# Fitting a helical minibinder to SarZ

Our target is the HTH-type transcriptional regulator SarZ: MENVQKALEKNQEALRSLVILHRASDTIYKQEIETMKKYNLTMGQFGVLEALYNKGDLRIQELIDKLLSTSGNMTVVIKNMIRDGYITKVPDCHDKRASRIHLTDFGRKTIEAILPEHYDNIGHIFGVLSLEEQETLNAILKKFKR

We start from this 94-residue minibinder: GLDELRKLLAEIRRKVEQVNSQYKDDAFQLISLLRNLADQLEEAQAQLAAVDPGSEEGKSFREQIAYLKELIPHLMEKLDETLAAIAAEQAANQ

The predicted pose of the binder on its target:
Amino acid sequence: MENVQKALEKNQEALRSLVILHRASDTIYKQEIETMKKYNLTMGQFGVLEALYNKGDLRIQELIDKLLSTSGNMTVVIKNMIRDGYITKVPDCHDKRASRIHLTDFGRKTIEAILPEHYDNIGHIFGVLSLEEQETLNAILKKFKR
Amino acid sequence: GLDELRKLLAEIRRKVEQVNSQYKDDAFQLISLLRNLADQLEEAQAQLAAVDPGSEEGKSFREQIAYLKELIPHLMEKLDETLAAIAAEQAANQ
């Protein structure tokens, strides 16, 4: 008990900063996901569409690695998105034992409809900050080195 | 309309329940998703009727409705493809 109290008192400002950061992140995430709900997508599904749109065809392991921080069931997400016609498997032209995930025409049309609204929503969410405040926030957060 | 779609989906579900297929779960999931989307479309249409159409809220409902009207036929096509796969599987197992 005494060691716990001493640790709390010693680290009070760091703990306060941690709580504020977590709550801000949660608040921002809840607003961000509203666009995805409107388009009947989870954040995991959006992440797959965005990755393919930005990077082109990717191997399944590349998608799993890129999106691991968002979902432990990414394999199921990919299967369901194939079923729903957002993405498809194609042979890797350099290694025929491997498959790449390819964005279908419907998947491309979908992500192209979502991205402008998603970007505008991010702008609105961060609109509570001035541009100078945003720059300061970025500089502060970069000190954590990823 | 939406009632016609709901009746069709219920009929398809009953037929799929009668078969043994590796695609059965995919068909059920598409049917469930389509029923949910029909409900969402009906709700969005009701909400649009209850707000000023020129408001930001009205614009958002119109966009949602337009998207759902594209998504539902697309997923119906995927359901048809899944049902065709079930039929081909059953024919091959004869």
């Amino acid at each position: 008990m005494e060691n716990v109290q001493k640790a709390l008192e010693k680290n009070q400002e760091a703990l306060r900063s941690l709580v504020i950061l977590h709550r801000a992140s949660d608040t921002i995430y809840k607003q961000e996901i509203e666009t995805m709900k409107k388009y009947n997508l989870t954040m995991g599904q959006f992440g797959v569409l965005e990755a393919l749109y930005n990077k082109g065809d990717l191997r399944i392991q590349e998608l799993i690695d890129k999106l691991l921080s968002t979902s432990g069931n990414m394999t199921v997400v990919i299967k369901n998105m194939i079923r729903d016609g957002y993405i498809t498997k194609v042979p890797d032209c350099h290694d025929k034992r491997a498959s790449r995930i390819h964005l279908t025409d419907f998947g491309r049309k979908t992500i192209e409809a979502i991205l402008p609204e998603h970007y505008d929503n991010i702008g609105h969410i961060f609109g509570v900050l001035s541009l100078e405040e945003q720059e300061t926030l970025n500089a502060i957060l970069k000190k954590f080195k990823r | 309309g939406l009632d016609e779609l709901r009746k069709l989906l219920a009929e398809i579900r009953r037929k799929v329940e009668q078969v043994n297929s590796q695609y059965k779960d995919d068909a059920f999931q598409l049917i469930s998703l389509l029923r949910n989307l029909a409900d969402q479309l009906e709700e969005a249409q009701a909400q649009l009727a209850a707000v000023d159409p020129g408001s930001e809220e009205g614009k958002s409902f119109r966009e949602q409705i337009a998207y759902l009207k594209e998504l539902i036929p697309h997923l119906m096509e995927k359901l048809d493809e899944t049902l065709a796969a079930i039929a081909a599987e059953q024919a091959a197992n004869q």

The site on SarZ brings together two loops, one carrying Asn40 and the other Gly85 and Tyr86. Neighbouring helices add the aromatic Tyr39 and Phe106, the basic Lys38, Lys79, Arg83 and Lys109, and the acidic Asp84 and Glu117.

The binder meets this surface with two helices. Helix 2 places Asp26, Gln29 and Leu30 at the target's Arg83, and Leu37 and Gln40 at its Asn40. Along helix 3, the contacts run from Glu63, at the target's Lys38, to Lys78, at its Gly85.

Each effect rests on a computed assessment of a computed structure; nothing is measured. We compare each variant with the current lead, the best design so far, beginning with the starting sequence.

## Trial 1

We change the binder's glutamine 40 to asparagine, tyrosine 67 to valine and histidine 74 to aspartate. This variant is predicted to bind far less avidly than the current lead.

All three original residues make hydrogen bonds to the target: Gln40 to Asn40, Tyr67 to Tyr86 and the Tyr39 backbone, and His74 to the Asp84 backbone. Shorter replacements may fail to reach those partners. The variant cannot be placed reliably on SarZ, so its contacts are unknown, and we cannot blame any one edit.

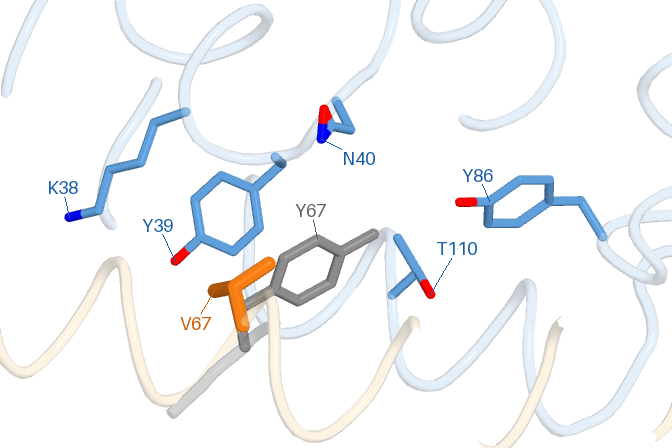
Tyrosine 67 to valine, laid onto the lead's pose, with the old side chain gray, the new one orange, and target residues including Tyr39 and Tyr86 blue. Here and below, any dashes link polar atoms that lie close in one sampled model; the discussion ignores those that don't recur across predictions.

## Trial 2

Now take leucine 37 to histidine with histidine 74 to methionine. The prediction is a large loss in affinity.

In the current lead, Leu37 rests against the target's Asn40, while His74 lies against its Gly85 and Phe106. No dependable arrangement emerges for the variant. Methionine cannot reproduce histidine's hydrogen bond to the target backbone, which may matter, although either edit could be responsible.

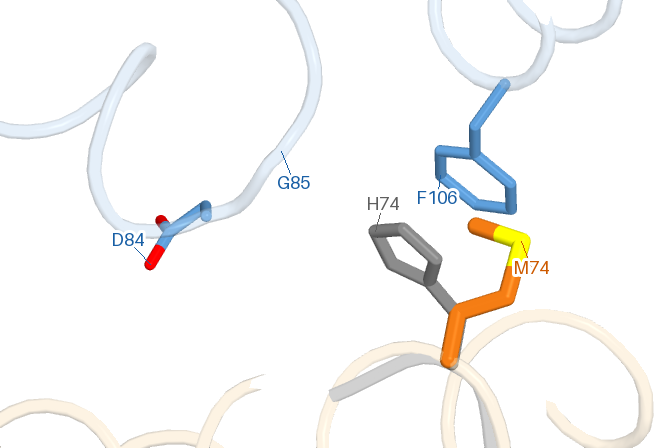
Histidine 74 to methionine, overlaid on the lead's pose beside the target's Asp84, Gly85 and Phe106.

## Trial 3

Our next entry combines aspartate 26 to tyrosine, glutamine 29 to tryptophan and leucine 75 to lysine. Predicted binding regresses sharply from the current lead.

Asp26 forms a salt bridge with the target's Lys79, Gln29 hydrogen-bonds to its Arg83, and Leu75 leans on its Asp84. Two bulky aromatics seem a poor exchange for polar partners at a basic patch, but the new geometry is uncertain and the three effects are entangled.

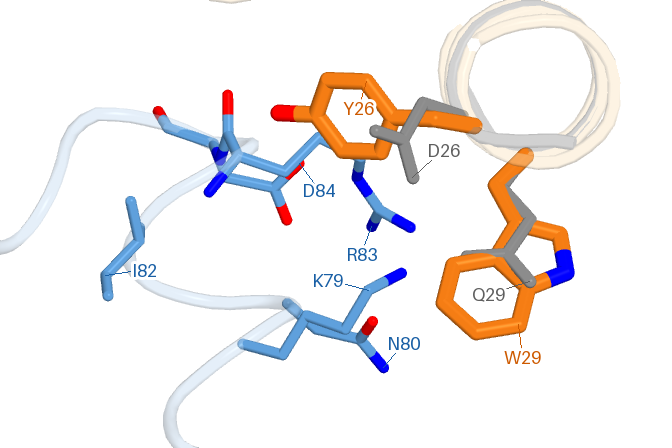
Glutamine 29 to tryptophan and aspartate 26 to tyrosine, overlaid on the lead's pose near the target's Lys79 and Arg83.

## Trial 4

On helix 3, we change glutamate 63 to lysine, tyrosine 67 to phenylalanine and glutamate 70 to alanine. Against the current lead, this variant ranks far lower for predicted binding.

Glu63 and Glu70 form salt bridges with the target's Lys38 and Lys109, respectively. The edits remove both acids, along with the hydroxyl that lets Tyr67 form hydrogen bonds. With no trustworthy model of the new complex, we cannot say which loss matters.

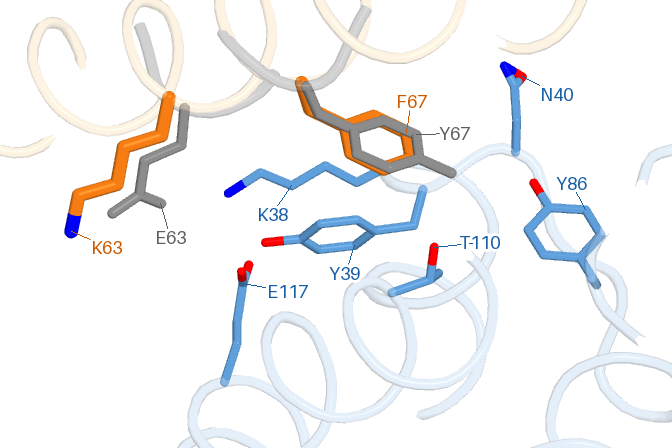
Tyrosine 67 to phenylalanine and glutamate 63 to lysine, overlaid on the lead's pose near the target's Lys38, Tyr39, Tyr86 and Glu117.

## Trial 5

Here is a single edit, glutamate 70 to phenylalanine. The variant is expected to bind much less avidly than the current lead.

Glu70 pairs with the target's Lys109, and an uncharged ring cannot make that salt bridge. Where the ring would settle is unclear, but the result suggests that this spot on helix 3 needs charge pairing more than hydrophobic bulk.

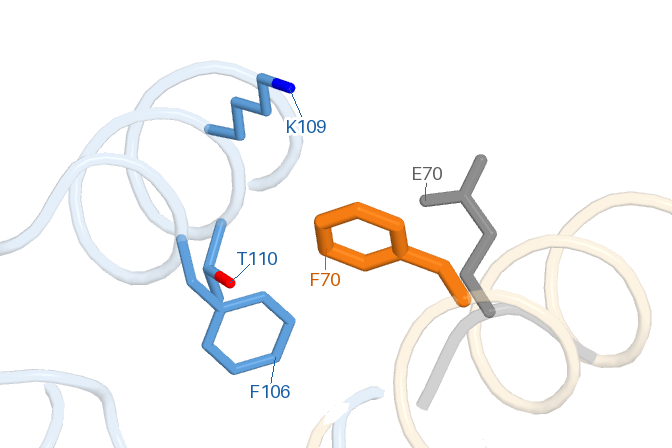
Glutamate 70 to phenylalanine, with the target's Phe106, Lys109 and Thr110.

## Trial 6

Consider histidine 74 to tyrosine, on its own. Assessed against SarZ, it shows a large loss in computed affinity.

His74 fits against the target's Gly85 and Phe106 while bonding to the backbone of its Asp84. Tyrosine is also aromatic, but its polar group sits much farther out. It may be too long to do both jobs, though we have no reliable structure to check.

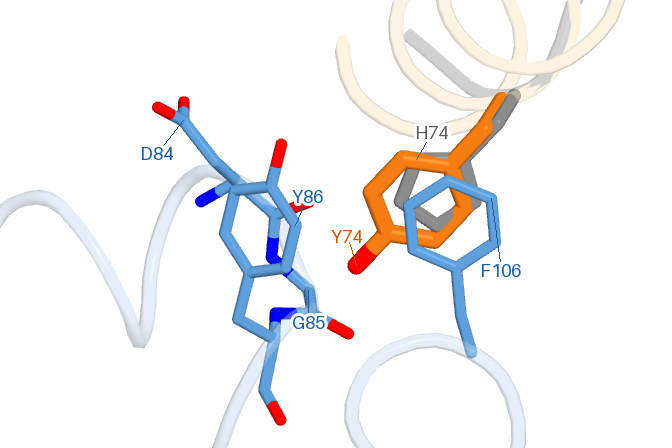
Histidine 74 to tyrosine, overlaid on the lead's pose beside the target's Asp84, Gly85, Tyr86 and Phe106.

## Trial 7

At the same position, we try histidine 74 to arginine. In predicted binding, this is a long step back from the current lead.

Arginine can donate hydrogen bonds, and the target's acidic Asp84 is nearby, yet no convincing placement results. Remember that histidine bonds to that residue's backbone. A need for a compact polar ring would fit this result and those involving aspartate, methionine and tyrosine.

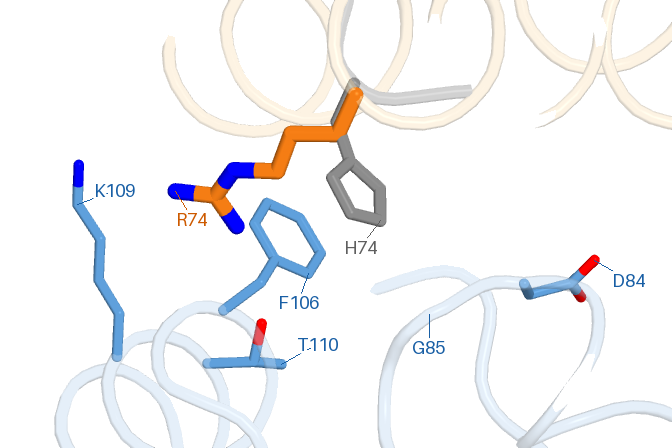
Histidine 74 to arginine, overlaid on the lead's pose near the target's Asp84, Gly85, Phe106 and Lys109.

## Trial 8

Next comes glutamate 63 to methionine. Compared with the current lead, it ranks lower for predicted binding.

Glu63 has mixed surroundings: a salt bridge with the target's Lys38, but a like charge nearby in its Glu117. A neutral side chain gives up both attraction and repulsion. Its own contacts are unresolved, but the trade appears unfavorable.

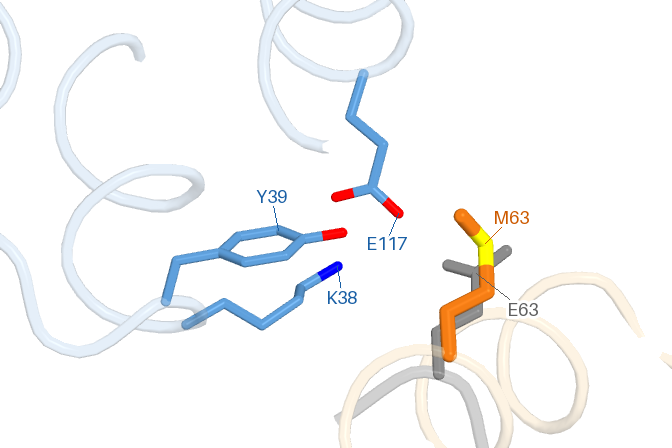
Glutamate 63 to methionine, with the target's Lys38, Tyr39 and Glu117.

## Trial 9

On helix 2, we change glutamine 29 to aspartate and glutamine 40 to leucine. The variant is predicted to bind far more weakly than the current lead.

These glutamines hydrogen-bond to the target's Arg83 and Asn40, respectively. Aspartate might attract arginine but has less reach, and leucine's side chain cannot hydrogen-bond. Either could explain the result, and the complex is too uncertain to help us choose.

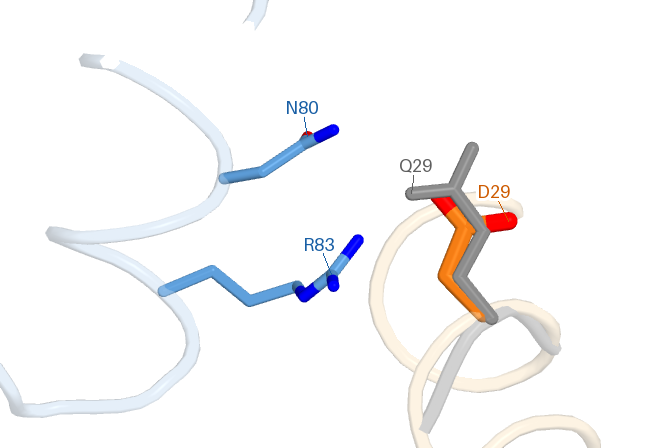
Glutamine 29 to aspartate, overlaid on the lead's pose near the target's Asn80 and Arg83.

## Trial 10

Now we change leucine 75 to tyrosine. The computed result is a steep loss in affinity.

Leu75, on helix 3, sits against the target's Asp84. A larger, rigid ring may crowd that contact, although the variant has no well-defined position on SarZ to confirm this.

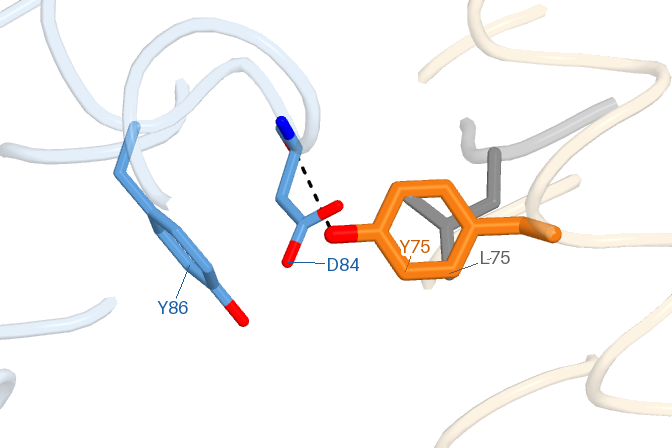
Leucine 75 to tyrosine, with the target's Asp84 and Tyr86.

## Trial 11

This entry pairs serine 32 to glutamate with glutamate 63 to lysine. Predicted binding improves greatly on the current lead, and both edits carry forward.

Position 32, on helix 2, has no persistent target contact before or after. Lys63 gives up the salt bridge to the target's Lys38 and only grazes its Tyr39 and Glu117. Elsewhere, Asp26 gains a salt bridge to the target's Arg83, Ser60 hydrogen-bonds to its Glu117, and Tyr67 meets its Thr110, while Lys78 leaves its Gly85.

A positive charge near the target's Glu117 may help helix 3 settle in a way neutral methionine cannot. But Lys63 also appears in the unfavorable combination of trial 4, and neither edit is tested alone, so the credit belongs to the pair.

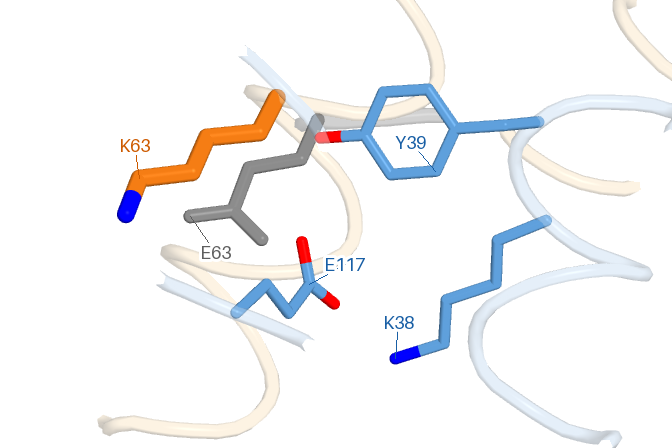
Glutamate 63 to lysine, with the target's Lys38, Tyr39 and Glu117.

## Trial 12

Consider leucine 71 to alanine, on helix 3. Set against the current lead, it ranks higher for predicted binding and takes over.

Alanine keeps leucine's contact with the target's Phe106. Meanwhile, Tyr67 gains packing against that ring and a hydrogen bond to the target's Thr110, and Leu33 reaches its Asn40. Removing leucine's branched side chain may let its neighbours fit more closely.

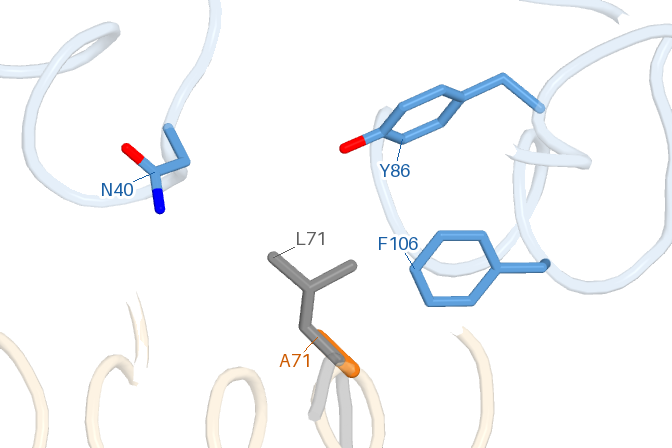
Leucine 71 to alanine, with the target's Asn40, Tyr86 and Phe106.

## Trial 13

We change leucine 33 to arginine, leucine 37 to alanine and alanine 71 to methionine. This variant is expected to bind more avidly than the current lead, so all three edits stay.

Where Leu33 simply rests on the target's Asn40, Arg33 hydrogen-bonds to both its side chain and its backbone. The arginine also bonds to and lies against the target's Tyr86, and forms a salt bridge with its Asp84. A long, positive hydrogen-bond donor seems well suited to this cluster of oxygens.

Ala37 retains only a trace of leucine's contact with the target's Asn40, while Met71 reaches that residue and still touches its Phe106. Arg33 has the most striking contacts, but its contribution is not isolated.

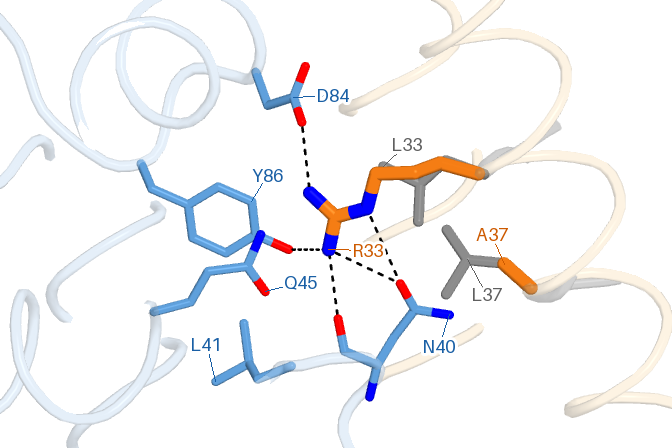
Leucine 33 to arginine and leucine 37 to alanine, near the target's Asn40, Asp84 and Tyr86.

## Trial 14

Next is asparagine 36 to lysine. Predicted affinity is essentially unchanged, and the current lead keeps its asparagine.

Both side chains merely brush the target's Asn40 from helix 2. The added charge finds no partner on SarZ, which may be why it matters so little.

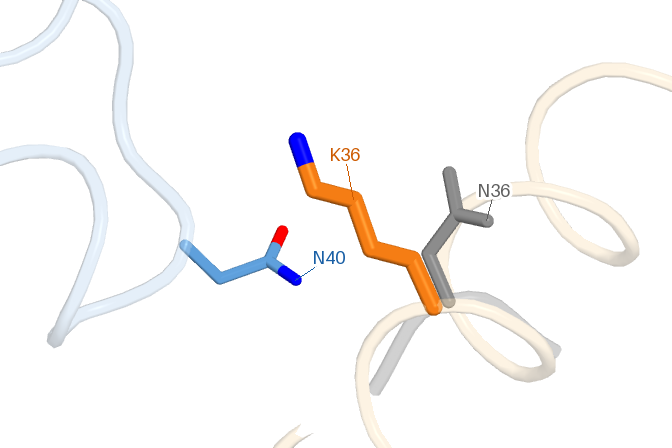
Asparagine 36 to lysine, beside the target's Asn40.

## Trial 15

Here we combine leucine 30 to proline with glutamine 40 to phenylalanine. The prediction is a major regression from the current lead.

Leu30 lies against the target's Arg83, and Gln40 now hydrogen-bonds to its Lys37 backbone as well as its Asn40. Proline tends to disrupt helices, and phenylalanine cannot supply those bonds. Both are plausible causes, and the variant's placement remains unsettled.

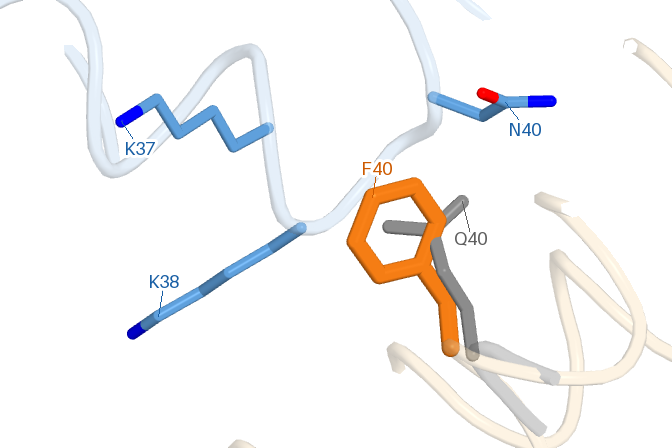
Glutamine 40 to phenylalanine, with the target's Lys37, Lys38 and Asn40.

## Trial 16

Take alanine 37 to tyrosine. Benchmarked against the current lead, it ranks far lower for modelled binding.

Ala37 hardly reaches the target's Asn40, but light contact need not mean spare room. We cannot locate the tyrosine reliably; it may crowd that loop or the binder's nearby Arg33. Leads have carried leucine or alanine here, whereas both variants with a ring fare badly.

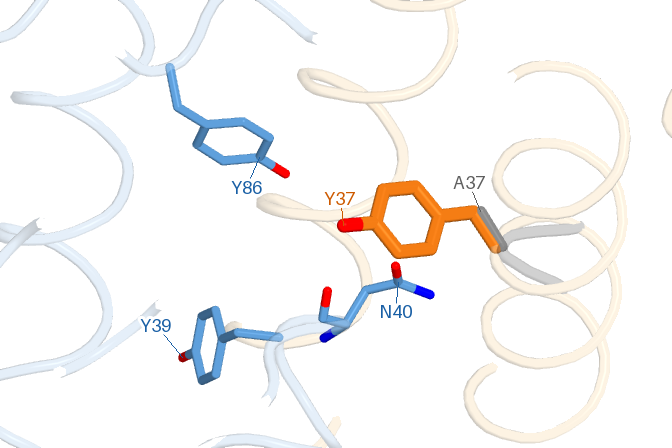
Alanine 37 to tyrosine, overlaid on the lead's pose near the target's Tyr39, Asn40 and Tyr86.

## Trial 17

On helix 3, we try lysine 78 to arginine. It is predicted to bind about as well as the current lead, which stays in place.

Lys78 rests on the target's Asp84. Arginine keeps that contact, adds the target's Gly85, and hydrogen-bonds to the backbone at its Ile82 and Arg83. However, the binder's Asp26 loses its salt bridges to the target's Lys79 and Arg83, so gains and losses may cancel.

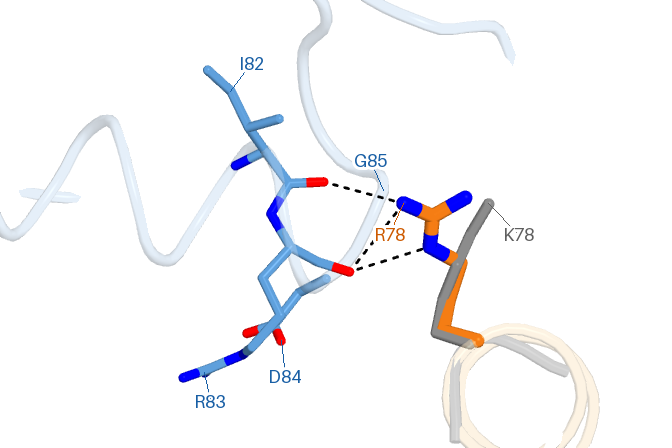
Lysine 78 to arginine, with the target's Ile82, Arg83, Asp84 and Gly85.

## Trial 18

Now take lysine 78 to alanine. This gives a loss in predicted affinity relative to the current lead, so lysine stays.

Where lysine lies against the target's Asp84, alanine only skims that residue and the adjacent Arg83. The binder's His74 also loses its bond to the target's Asp84 backbone and its contact with Gly85, and Tyr67 loses its bond to the target's Thr110. Glu70 gains contact with the target's Phe106, apparently without compensating. A long side chain here may steady helix 3.

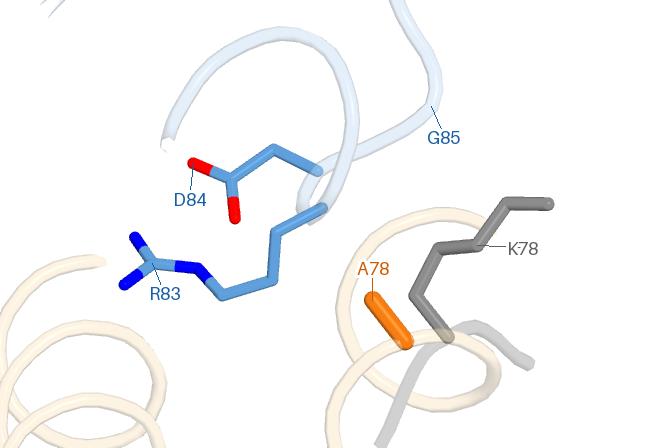
Lysine 78 to alanine, with the target's Arg83, Asp84 and Gly85.

## What SarZ wants from a binder

The best design overall is the variant from trial 13: GLDELRKLLAEIRRKVEQVNSQYKDDAFQLIERLRNAADQLEEAQAQLAAVDPGSEEGKSFRKQIAYLKEMIPHLMEKLDETLAAIAAEQAANQ

It carries serine 32 to glutamate, leucine 33 to arginine, leucine 37 to alanine, glutamate 63 to lysine and leucine 71 to methionine. It ranks far above the start for predicted binding, and its interface is modelled with confidence.

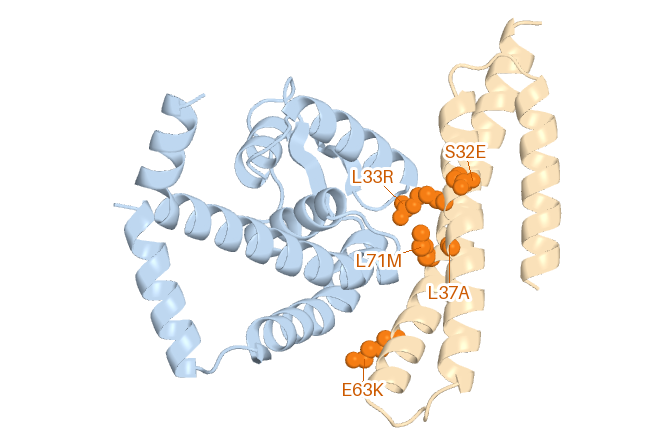
The whole final complex, with SarZ pale blue, the binder pale orange, and side chains that differ from the start as orange spheres.

On helix 2, the predictions favor polar partners for a polar surface. Acidic Asp26 meets the target's Lys79 and Arg83, supported by Gln29 and Leu30, while Gln40 bonds to the target's Asn40 and Lys37 backbone. Arg33, favored together with Ala37 and Met71, links the target's Asn40, Asp84 and Tyr86.

On helix 3, they favor Tyr67 for both packing and hydrogen bonding among the target's aromatics, an acid at 70 facing its Lys109, and compact His74 against its Asp84 backbone. Alanine or methionine serves at 71, leucine at 75, and a long basic side chain at 78. Lys63 and Glu32 are favored as a pair, despite little direct contact.

The predictions argue against bulky aromatics at binder positions 37, 70 and 75, against replacing His74, and against trimming Lys78 to alanine. They also favor judging the interface as a whole, because a smaller side chain can improve its neighbours' contacts, and new bonds in one place can cost salt bridges in another.